# Mutating an antibody Fv against a GIY-YIG domain-containing protein

The target is a GIY-YIG domain-containing protein from the Patescibacteria group.

Target sequence: MKNGGKFYLYIACCKDGSLYTGITNDLVKREKQHNEGIGSKYTASRRPIKLVYNEIYPTRSAASKREAQIKGWVRTKKEKLIKGTLFKND

Starting Fv, numbered sequentially along each chain: VH: EVQLVQSGAEVKKPGSSVKVSCKASGGSFRDSIFSWVRQAPGQGLEWMGGIVLKYDRTNYAQKFQGRVTITADESTSTAYMELSSLRSEDTAVYYCARGSGYITNGIDSWGQGTLVTVSS VL: NFMLTQPHSVSESPGKTVTISCTRSSGSVLFADYYWYQQRPGSAPTTVIYRDKYRPSGVPDRFSGSIDSSSNSASLTISGLKTEDEADYYCQSSGGNSRYLVFGGGTKLTVL

The two are predicted to dock like this:
């Protein structure tokens, strides 16, 4: 089934500097939902938010697995990922 | 709407350097990714490198590594590309190109192009 | 690293439909986004498709984009061809977790 064909793992930076990790099949629509206050309870109280990172996966399951992995990381590891300085040994 | 205005055409001798400017207006400069893309006469588009302003991260195509420097000045909303050790095959139109935000892996705005002619 | 291969030229009559292919040499087309740029002679490129299938404001709905995993390609389709569509068309993707951009070689569209 061609369900848009792609899923995105993303990281959002909230107004207070906190990071929110999620998945979507449409990055532009999802950023708008968060900023309209209908994205999540966490981001609604921390608007505006900006998506600052994404990864592309062919399935929702793959994106969800990566989401779960990243949610378990300490902030400095997430920041290295966003900045592009995270290597396999980190 | 984002507009990108580049510096004027240049004629250079082999072995010299050129620095092309790209002034952006509209949108958020800090949230931009700027790429430099060149096009030799009758040829296709060739990515040279880019800069992610928020993180001050630069990346260069291997072909240009060591000869190209990409910088930006947030106070003037201007991106720069400098290409050194010029050769005749560097004769091309040089485009600055902008992607909005860090979730865009492509280009939404193009400068008008800057012709650089390298001749002996 | 990968390449994007486009046909060198295509031609078609006004009112007809043309499809320009963009074949990825390695890795699945599904792990990246695809962009399409139109360049008329003497002009800077303009974006006609972003993220595989979306049109910027002002681009007619007769321009569409798609992805085909079986051929490992992206495609630009232009229906209802007009003489003003005569231009060079470039596909583009990114690699290295958005660290670099890769352009296809370009396709010259002639509208006869």
């Amino acid at each position: 089934m061609k369900n848009g064909g792609k899923f995105y793992l993303y990281i959002a930076c909230c107004k207070d500097g906190s990071l929110y990790t999620g998945i979507t099949n449409d990055l532009v629509k999802r950023e708008k939902q968060h900023n309209e206050g209908i994205g999540s309870k966490y981001t609604a109280s921390r608007r505006p938010i900006k998506l600052v990172y994404n990864e592309i996966y062919p399935t929702r399951s793959a994106a969800s697995k990566r989401e779960a992995q990243i949610k378990g990381w300490v902030r400095t590891k997430k920041e290295k990922l966003i900045k592009g300085t995270l290597f396999k040994n980190d | 709407e984002v507009q990108l205005v580049q510096s004027g055409a240049e004629v250079k001798k082999p072995g010299s350097s050129v620095k092309v400017s790209c002034k952006a207006s509209g949108g958020s400069f800090r949230d931009s990714i700027f790429s430099w893309v060149r096009q030799a006469p009758g040829q296709g588009l060739e990515w040279m490198g880019g800069i992610v302003l928020k993180y001050d991260r630069t990346n260069y195509a291997q072909k240009f590594q060591g000869r190209v420097t990409i910088t930006a000045d947030e106070s003037t909303s201007t991106a720069y590309m400098e290409l050194s050790s010029l050769r005749s095959e560097d004769t091309a139109v040089y485009y600055c190109a902008r992607g909005s935000g860090y979730i865009t892996n492509g280009i939404d705005s193009w400068g008008q192009g800057t012709l650089v002619t390298v001749s002996s | 690293n990968f390449m994007l291969t486009q046909p060198h030229s295509v031609s078609e009559s006004p009112g007809k439909t043309v499809t320009i292919s963009c074949t990825r040499s390695s890795g699945s087309v599904l792990f990246a986004d695809y962009y399409w740029y139109q360049q008329r002679p003497g002009s800077a490129p303009t974006t006609v498709i972003y993220r595989d299938k979306y049109r910027p404001s002002g681009v007619p709905d007769r321009f569409s984009g798609s992805i085909d995993s079986s051929s490992n390609s992206a495609s630009l389709t232009i229906s209802g061809l007009k003489t003003e569509d005569e231009a060079d068309y470039y596909c583009q993707s990114s690699g290295g977790n958005s660290r670099y951009l890769v352009f296809g070689g370009g396709t010259k569209l002639t509208v006869l």

All structures and binding outcomes here are computer predictions, not measurements.

## Step 1: light F31→G

If light F31→G is made, would you expect a stronger or weaker binder?

Prediction: Stronger. In CDR-L1, light F31 rests against target P58, whereas glycine only grazes target I56 and P58. Less contact does not explain a gain, though the loop may settle more easily without the bulky ring. This variant becomes the incumbent, the design on which the next mutation is made.

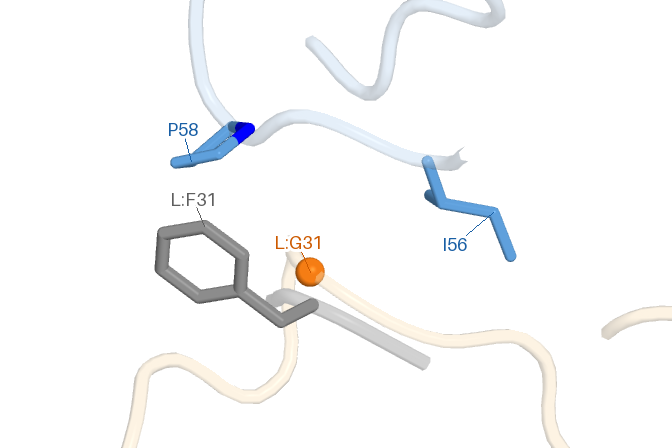
Light F31→G beside target I56 and P58, with the old side chain gray, the new one orange and target residues blue. Here and below, any dashes link polar atoms that lie close in one sampled model; the text follows the consensus of the predictions, so the two can differ.

## Step 2: light G31→P

Does binding get better or worse with light G31→P?

Prediction: Far worse, most likely. Light G31 skims target I56 and P58, but with proline the Fv has no reliably modelled position on the target. Proline restricts the backbone and may deny CDR-L1 the shape it needs. Glycine stays.

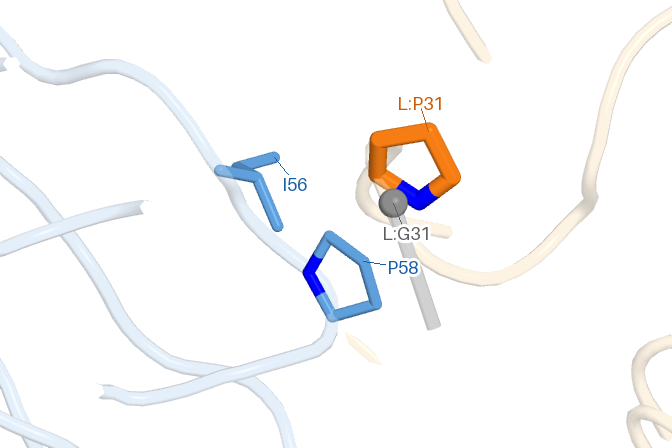
Light G31→P with target I56 and P58.

## Step 3: heavy Y102→E

Would heavy Y102→E be preferred over the incumbent for engaging the target?

Prediction: No, the incumbent binds better and is kept. Heavy Y102 in CDR-H3 lies against target strand residues K50, L51 and V52, while glutamate only brushes target V28. The Fv shifts: light S28 reaches target P58, but heavy I103 leaves target L51, and light D33 loses its hydrogen bond and packing with target Y8. A charged carboxylate is probably a poor substitute for a ring on this largely nonpolar patch.

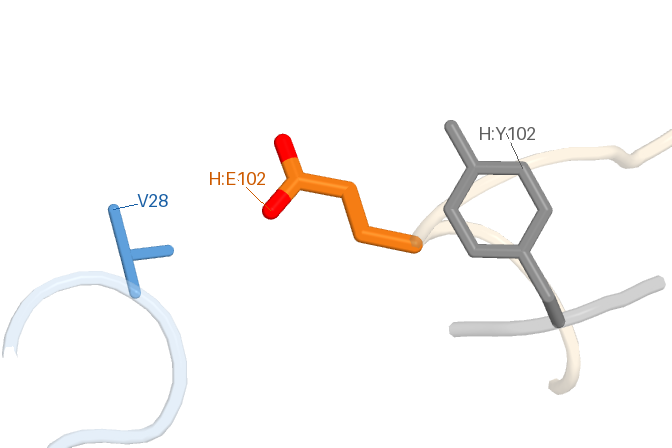
Heavy Y102→E near target V28, with the old binder laid onto the new pose.

## Step 4: light L30→I/A32→P

Does light L30→I/A32→P sacrifice binding strength?

Prediction: Yes, a great deal. In the incumbent's CDR-L1, light L30 touches target G4, K6 and P58, and the backbone of light A32 hydrogen-bonds to target K6. The variant yields no trustworthy bound structure. Proline may distort that backbone, or isoleucine's branching may crowd the loop, but their effects cannot be separated. Neither is kept.

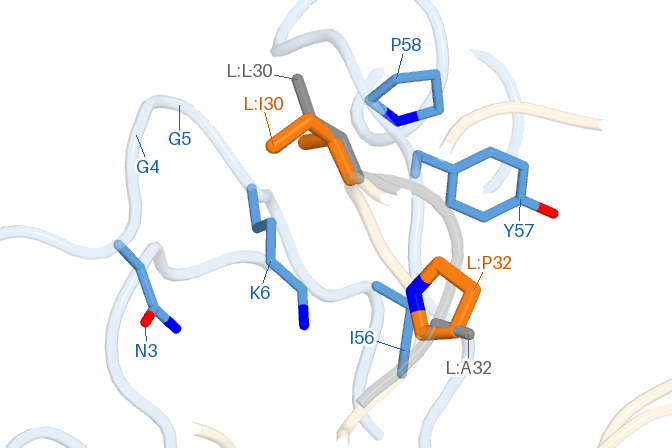
Light L30→I/A32→P laid onto the earlier design's pose, near target residues including G4, K6 and P58.

## Step 5: light N97→Y

How does light N97→Y bind compared with the incumbent?

Prediction: About as well. Both side chains at this CDR-L3 position sit against target E55, so the larger ring finds no new partner. Heavy R57 adds a contact with target G84 to no evident benefit, and asparagine stays.

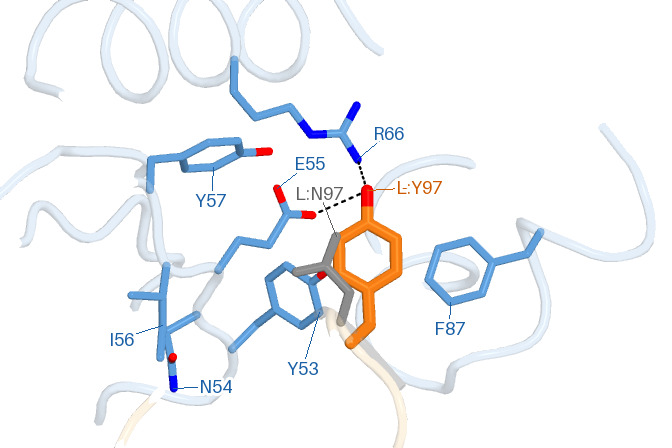
Light N97→Y with target E55 and nearby target residues, including Y53, R66 and F87.

## Step 6: heavy Y55→F/T104→L

Does heavy Y55→F/T104→L retain less affinity than the incumbent?

Prediction: No, it holds more. In CDR-H2, heavy F55 leans on target helix residues I82 and K83 just as tyrosine does, suggesting that the hydroxyl is dispensable. Neither threonine nor leucine at heavy 104 in CDR-H3 touches the target steadily, and heavy I103 loses target L51. These contacts do not account for the gain, and neither mutation can take sole credit. Both carry forward.

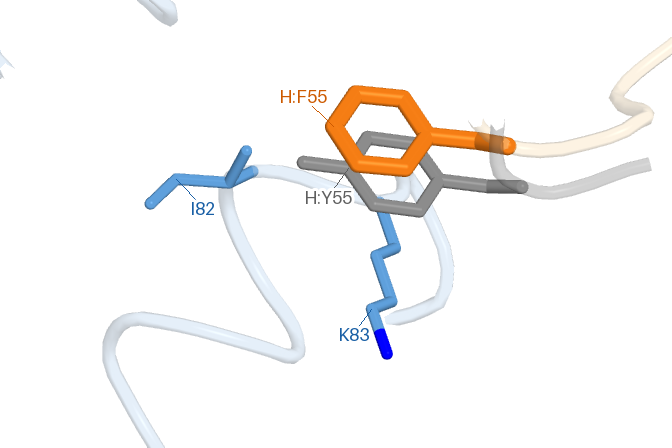
Heavy Y55→F with target I82 and K83.

## Step 7: light G31→S

With light G31→S, would you call the result a stronger or weaker binder?

Prediction: Neither; it is comparable. Serine, like glycine, hardly reaches target I56, and light D33 loses its contact with that residue at no clear cost. Taken with phenylalanine and proline, this suggests that the CDR-L1 position suits a small residue that leaves the backbone free. Glycine is retained.

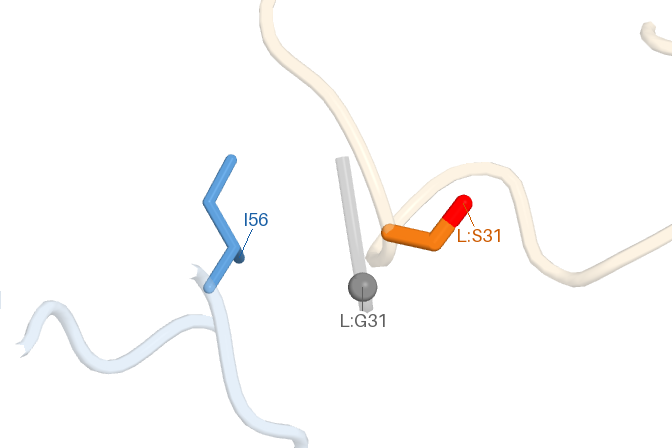
Light G31→S beside target I56.

## Step 8: light K53→R

Can you tell whether binding gets worse or better with light K53→R?

Prediction: Most likely neither. Light K53 in CDR-L2 grazes target D26, while arginine hydrogen-bonds to the backbone of target N3. A bond to a loop so near the chain's end may do little more than replace one to water. The incumbent stands.

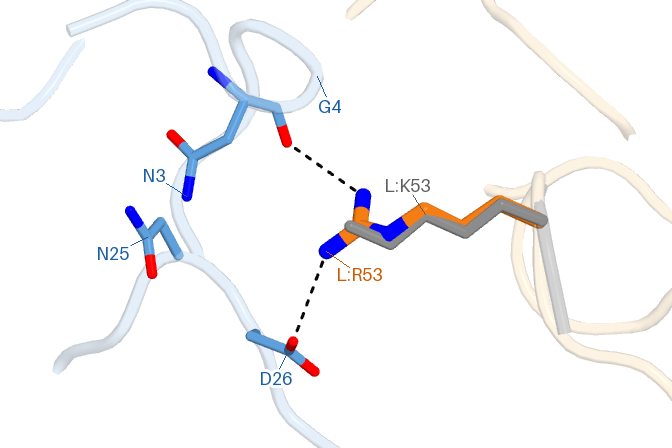
Light K53→R with target N3, G4, N25 and D26.

## Step 9: heavy F55→P/light D33→T

Would heavy F55→P/light D33→T be favored over the incumbent?

Prediction: No, the incumbent binds far better and remains. Heavy F55 covers target I82 and K83. Light D33 in CDR-L1 forms a salt bridge with target K6, hydrogen-bonds to target Y8, and lies against target Y8 and I56. The variant cannot be placed on the target with confidence. Losing the ring, losing the charge or constraining CDR-H2 with proline could each be responsible.

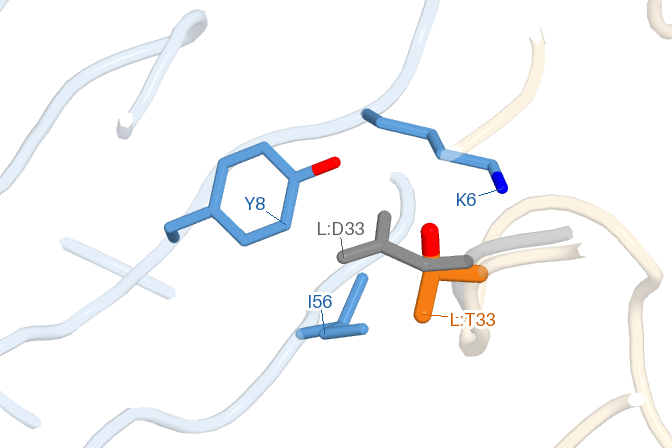
Light D33→T with target K6, Y8 and I56.

## Step 10: heavy R57→K

Does heavy R57→K give up binding strength?

Prediction: No, strength improves. Heavy R57 in CDR-H2 hydrogen-bonds to the backbone of target K83, whereas lysine has no lasting contact. The Fv moves, and heavy Y102 gains a backbone-to-backbone hydrogen bond with target V52 and packing against target I82.

These gains may outweigh the apparent costs: heavy K54 nears the likewise positive target R75, light L30 leaves target P58, and light D33 leaves target I56. Lysine joins the incumbent.

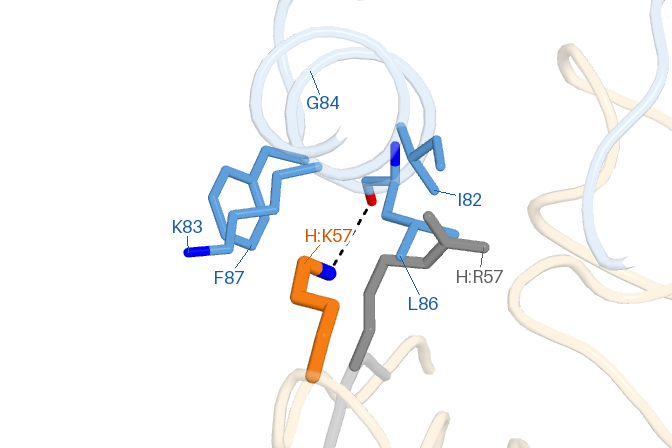
Heavy R57→K with target I82, K83, G84, L86 and F87.

## Step 11: heavy F55→D/light L30→Y

How would you describe the binding of heavy F55→D/light L30→Y relative to the incumbent?

Prediction: It binds far more weakly. Heavy F55 spans target E79, I82 and K83, of which aspartate keeps only K83. Light L30 only skims target G5, K6 and I56, while tyrosine settles against target G4, G5, K6 and P58. The pose changes, undoing heavy Y102's recent gains, although light D33 regains target I56 and heavy K54 moves away from target R75.

An acid plausibly suits the patch around target E79 and I82 poorly, but either mutation could be at fault. Both are dropped.

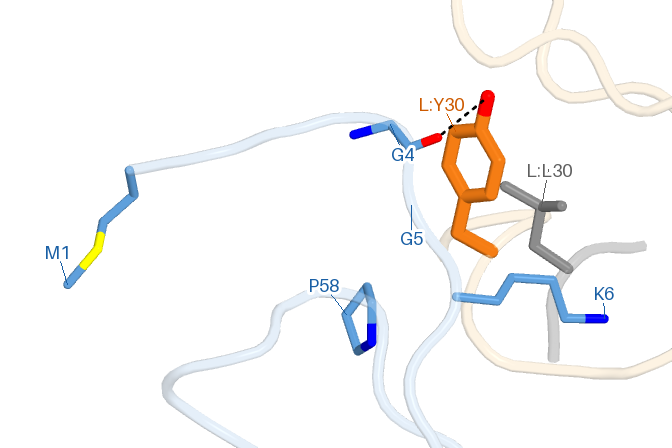
Light L30→Y with target M1, G4, G5, K6 and P58.

## Step 12: heavy I103→V

Does heavy I103→V hold less affinity than the incumbent?

Prediction: No, it holds more. Heavy I103 in CDR-H3 touches target Y53, while the shorter valine has no steady partner. The Fv repositions: heavy Y102 gives up its packing and backbone bond with target V52 and meets target V28, heavy F55 picks up target V52, and heavy K54 leaves target R75 for target C13. The benefit is probably indirect, through new packing and relief of charge repulsion. Valine carries forward.

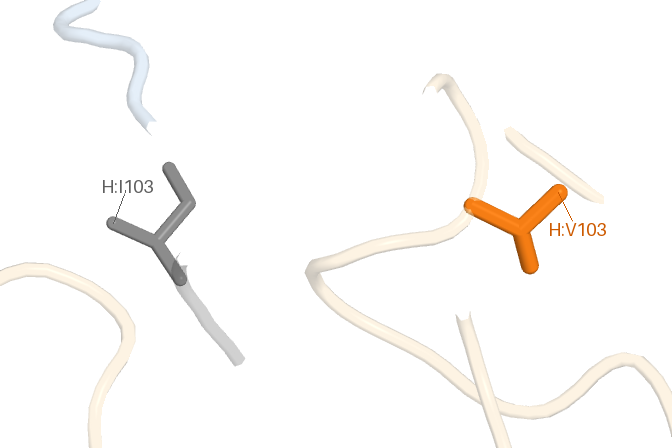
Heavy I103→V, with the old binder laid onto the new pose and no target residue close enough to draw.

## Step 13: heavy Y102→M

If heavy Y102→M is made, is the binder stronger or weaker?

Prediction: Much weaker. Heavy Y102 now rests on target helix residues V28, E31 and K32. Methionine keeps target V28 and E31 but trades K32 for L27 and L51. Heavy K57 gains target T85, yet heavy K54 loses target C13, heavy F55 loses target V52, and heavy N105 loses its hydrogen bond to target N54. A flexible side chain may brace the interface less well than tyrosine, which stays.

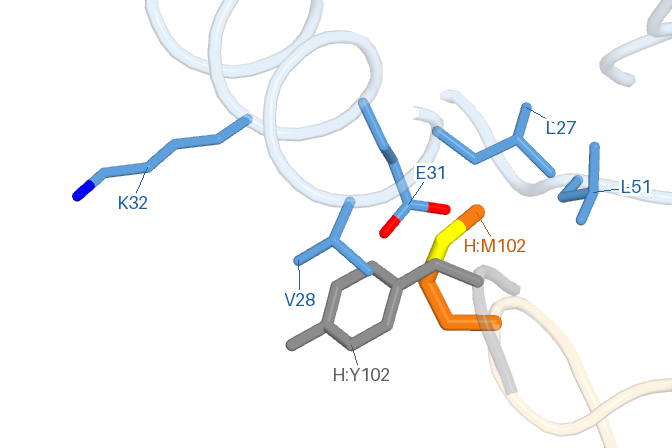
Heavy Y102→M with target L27, V28, E31, K32 and L51.

## Step 14: light Y34→E

Is binding better or worse with light Y34→E?

Prediction: Much worse, most likely. Either residue at this CDR-L1 position only brushes target K6, so glutamate earns no salt bridge. Meanwhile, heavy Y102 loses target E31 and K32, and heavy L104 loses target L51. Light Y34 may therefore work by supporting CDR-H3, and it is retained.

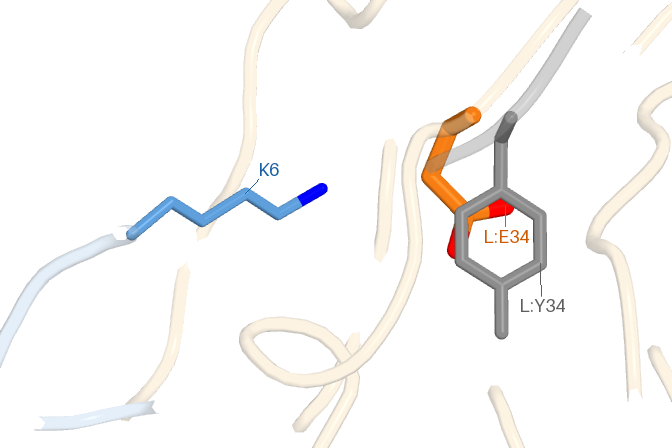
Light Y34→E beside target K6.

## Step 15: heavy Y102→F

Would heavy Y102→F be preferred to the incumbent?

Prediction: No, the incumbent binds far better. Like methionine, phenylalanine contacts target L27, V28, E31 and L51 but misses K32. Heavy D31 gains a salt bridge with target K50, while heavy L104 loses target L51 and light Y50 loses target V28. Since only the hydroxyl is removed, that group probably helps seat the ring by the charged target E31 and K32, although no hydrogen bond from it is evident. Tyrosine stays.

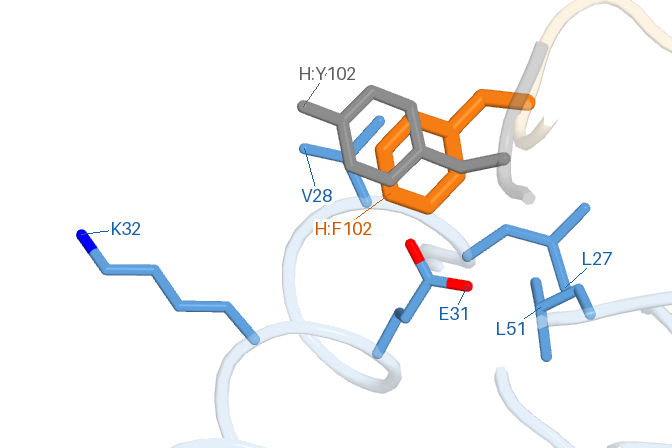
Heavy Y102→F with target L27, V28, E31, K32 and L51.

## Step 16: heavy K54→L

Does heavy K54→L cost binding strength?

Prediction: Yes, strength is lost. Heavy K54 in CDR-H2 lies against target C13. Leucine keeps that contact and adds target V52, but heavy F55 loses its own hold on that valine, and heavy R98 approaches the similarly charged target K50. Leucine may be displacing a more useful neighbor, and the mutation is not kept.

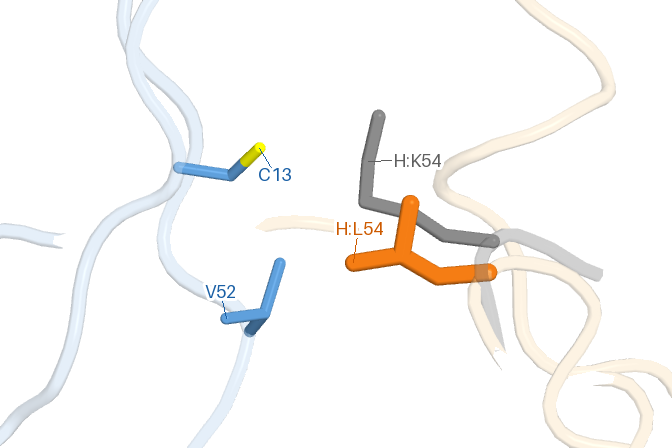
Heavy K54→L with target C13 and V52.

## The resulting design and what the target wants

The best design is the incumbent from step 12, carrying heavy Y55→F/R57→K/I103→V/T104→L and light F31→G. It is predicted to bind far better than the starting Fv, with a confidently modelled interface.

Final sequence: VH: EVQLVQSGAEVKKPGSSVKVSCKASGGSFRDSIFSWVRQAPGQGLEWMGGIVLKFDKTNYAQKFQGRVTITADESTSTAYMELSSLRSEDTAVYYCARGSGYVLNGIDSWGQGTLVTVSS VL: NFMLTQPHSVSESPGKTVTISCTRSSGSVLGADYYWYQQRPGSAPTTVIYRDKYRPSGVPDRFSGSIDSSSNSASLTISGLKTEDEADYYCQSSGGNSRYLVFGGGTKLTVL

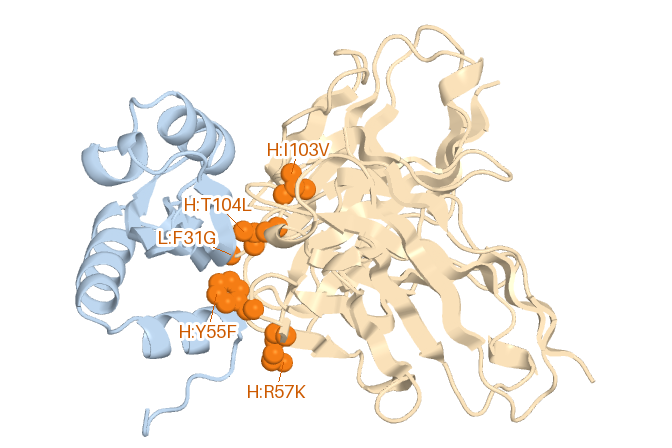
The whole final complex, with the target pale blue, the binder pale orange and side chains that differ from the start as orange spheres.

On the heavy chain, the predictions favor tyrosine at 102 against target V28, E31 and K32, and an aromatic ring at 55 across target V52, E79, I82 and K83. Around these, heavy K54 meets target C13, nonpolar heavy L104 covers target L51 and V52, and polar heavy N105 hydrogen-bonds to target N54. Lysine at heavy 57 and valine at heavy 103 are favored over their larger predecessors, apparently because they let the Fv resettle.

On the light chain, the favored design surrounds target K6 with the acids D33 and D52 and the backbone of A32, and light D33 also hydrogen-bonds to target Y8. Light Y50, R51 and Y54 gather around target V28, though no step tests them. Glycine or serine suits light 31, and tyrosine is worth keeping at light 34 despite its slight contact. Light 53 tolerates arginine and light 97 tyrosine, without gain.

The predictions disfavor glutamate, methionine or phenylalanine at heavy 102, leucine at heavy 54, glutamate at light 34 and proline at light 31. Paired mutations that put proline at light 32 or remove the ring at heavy 55 also fare badly, though the blame there cannot be assigned to one residue.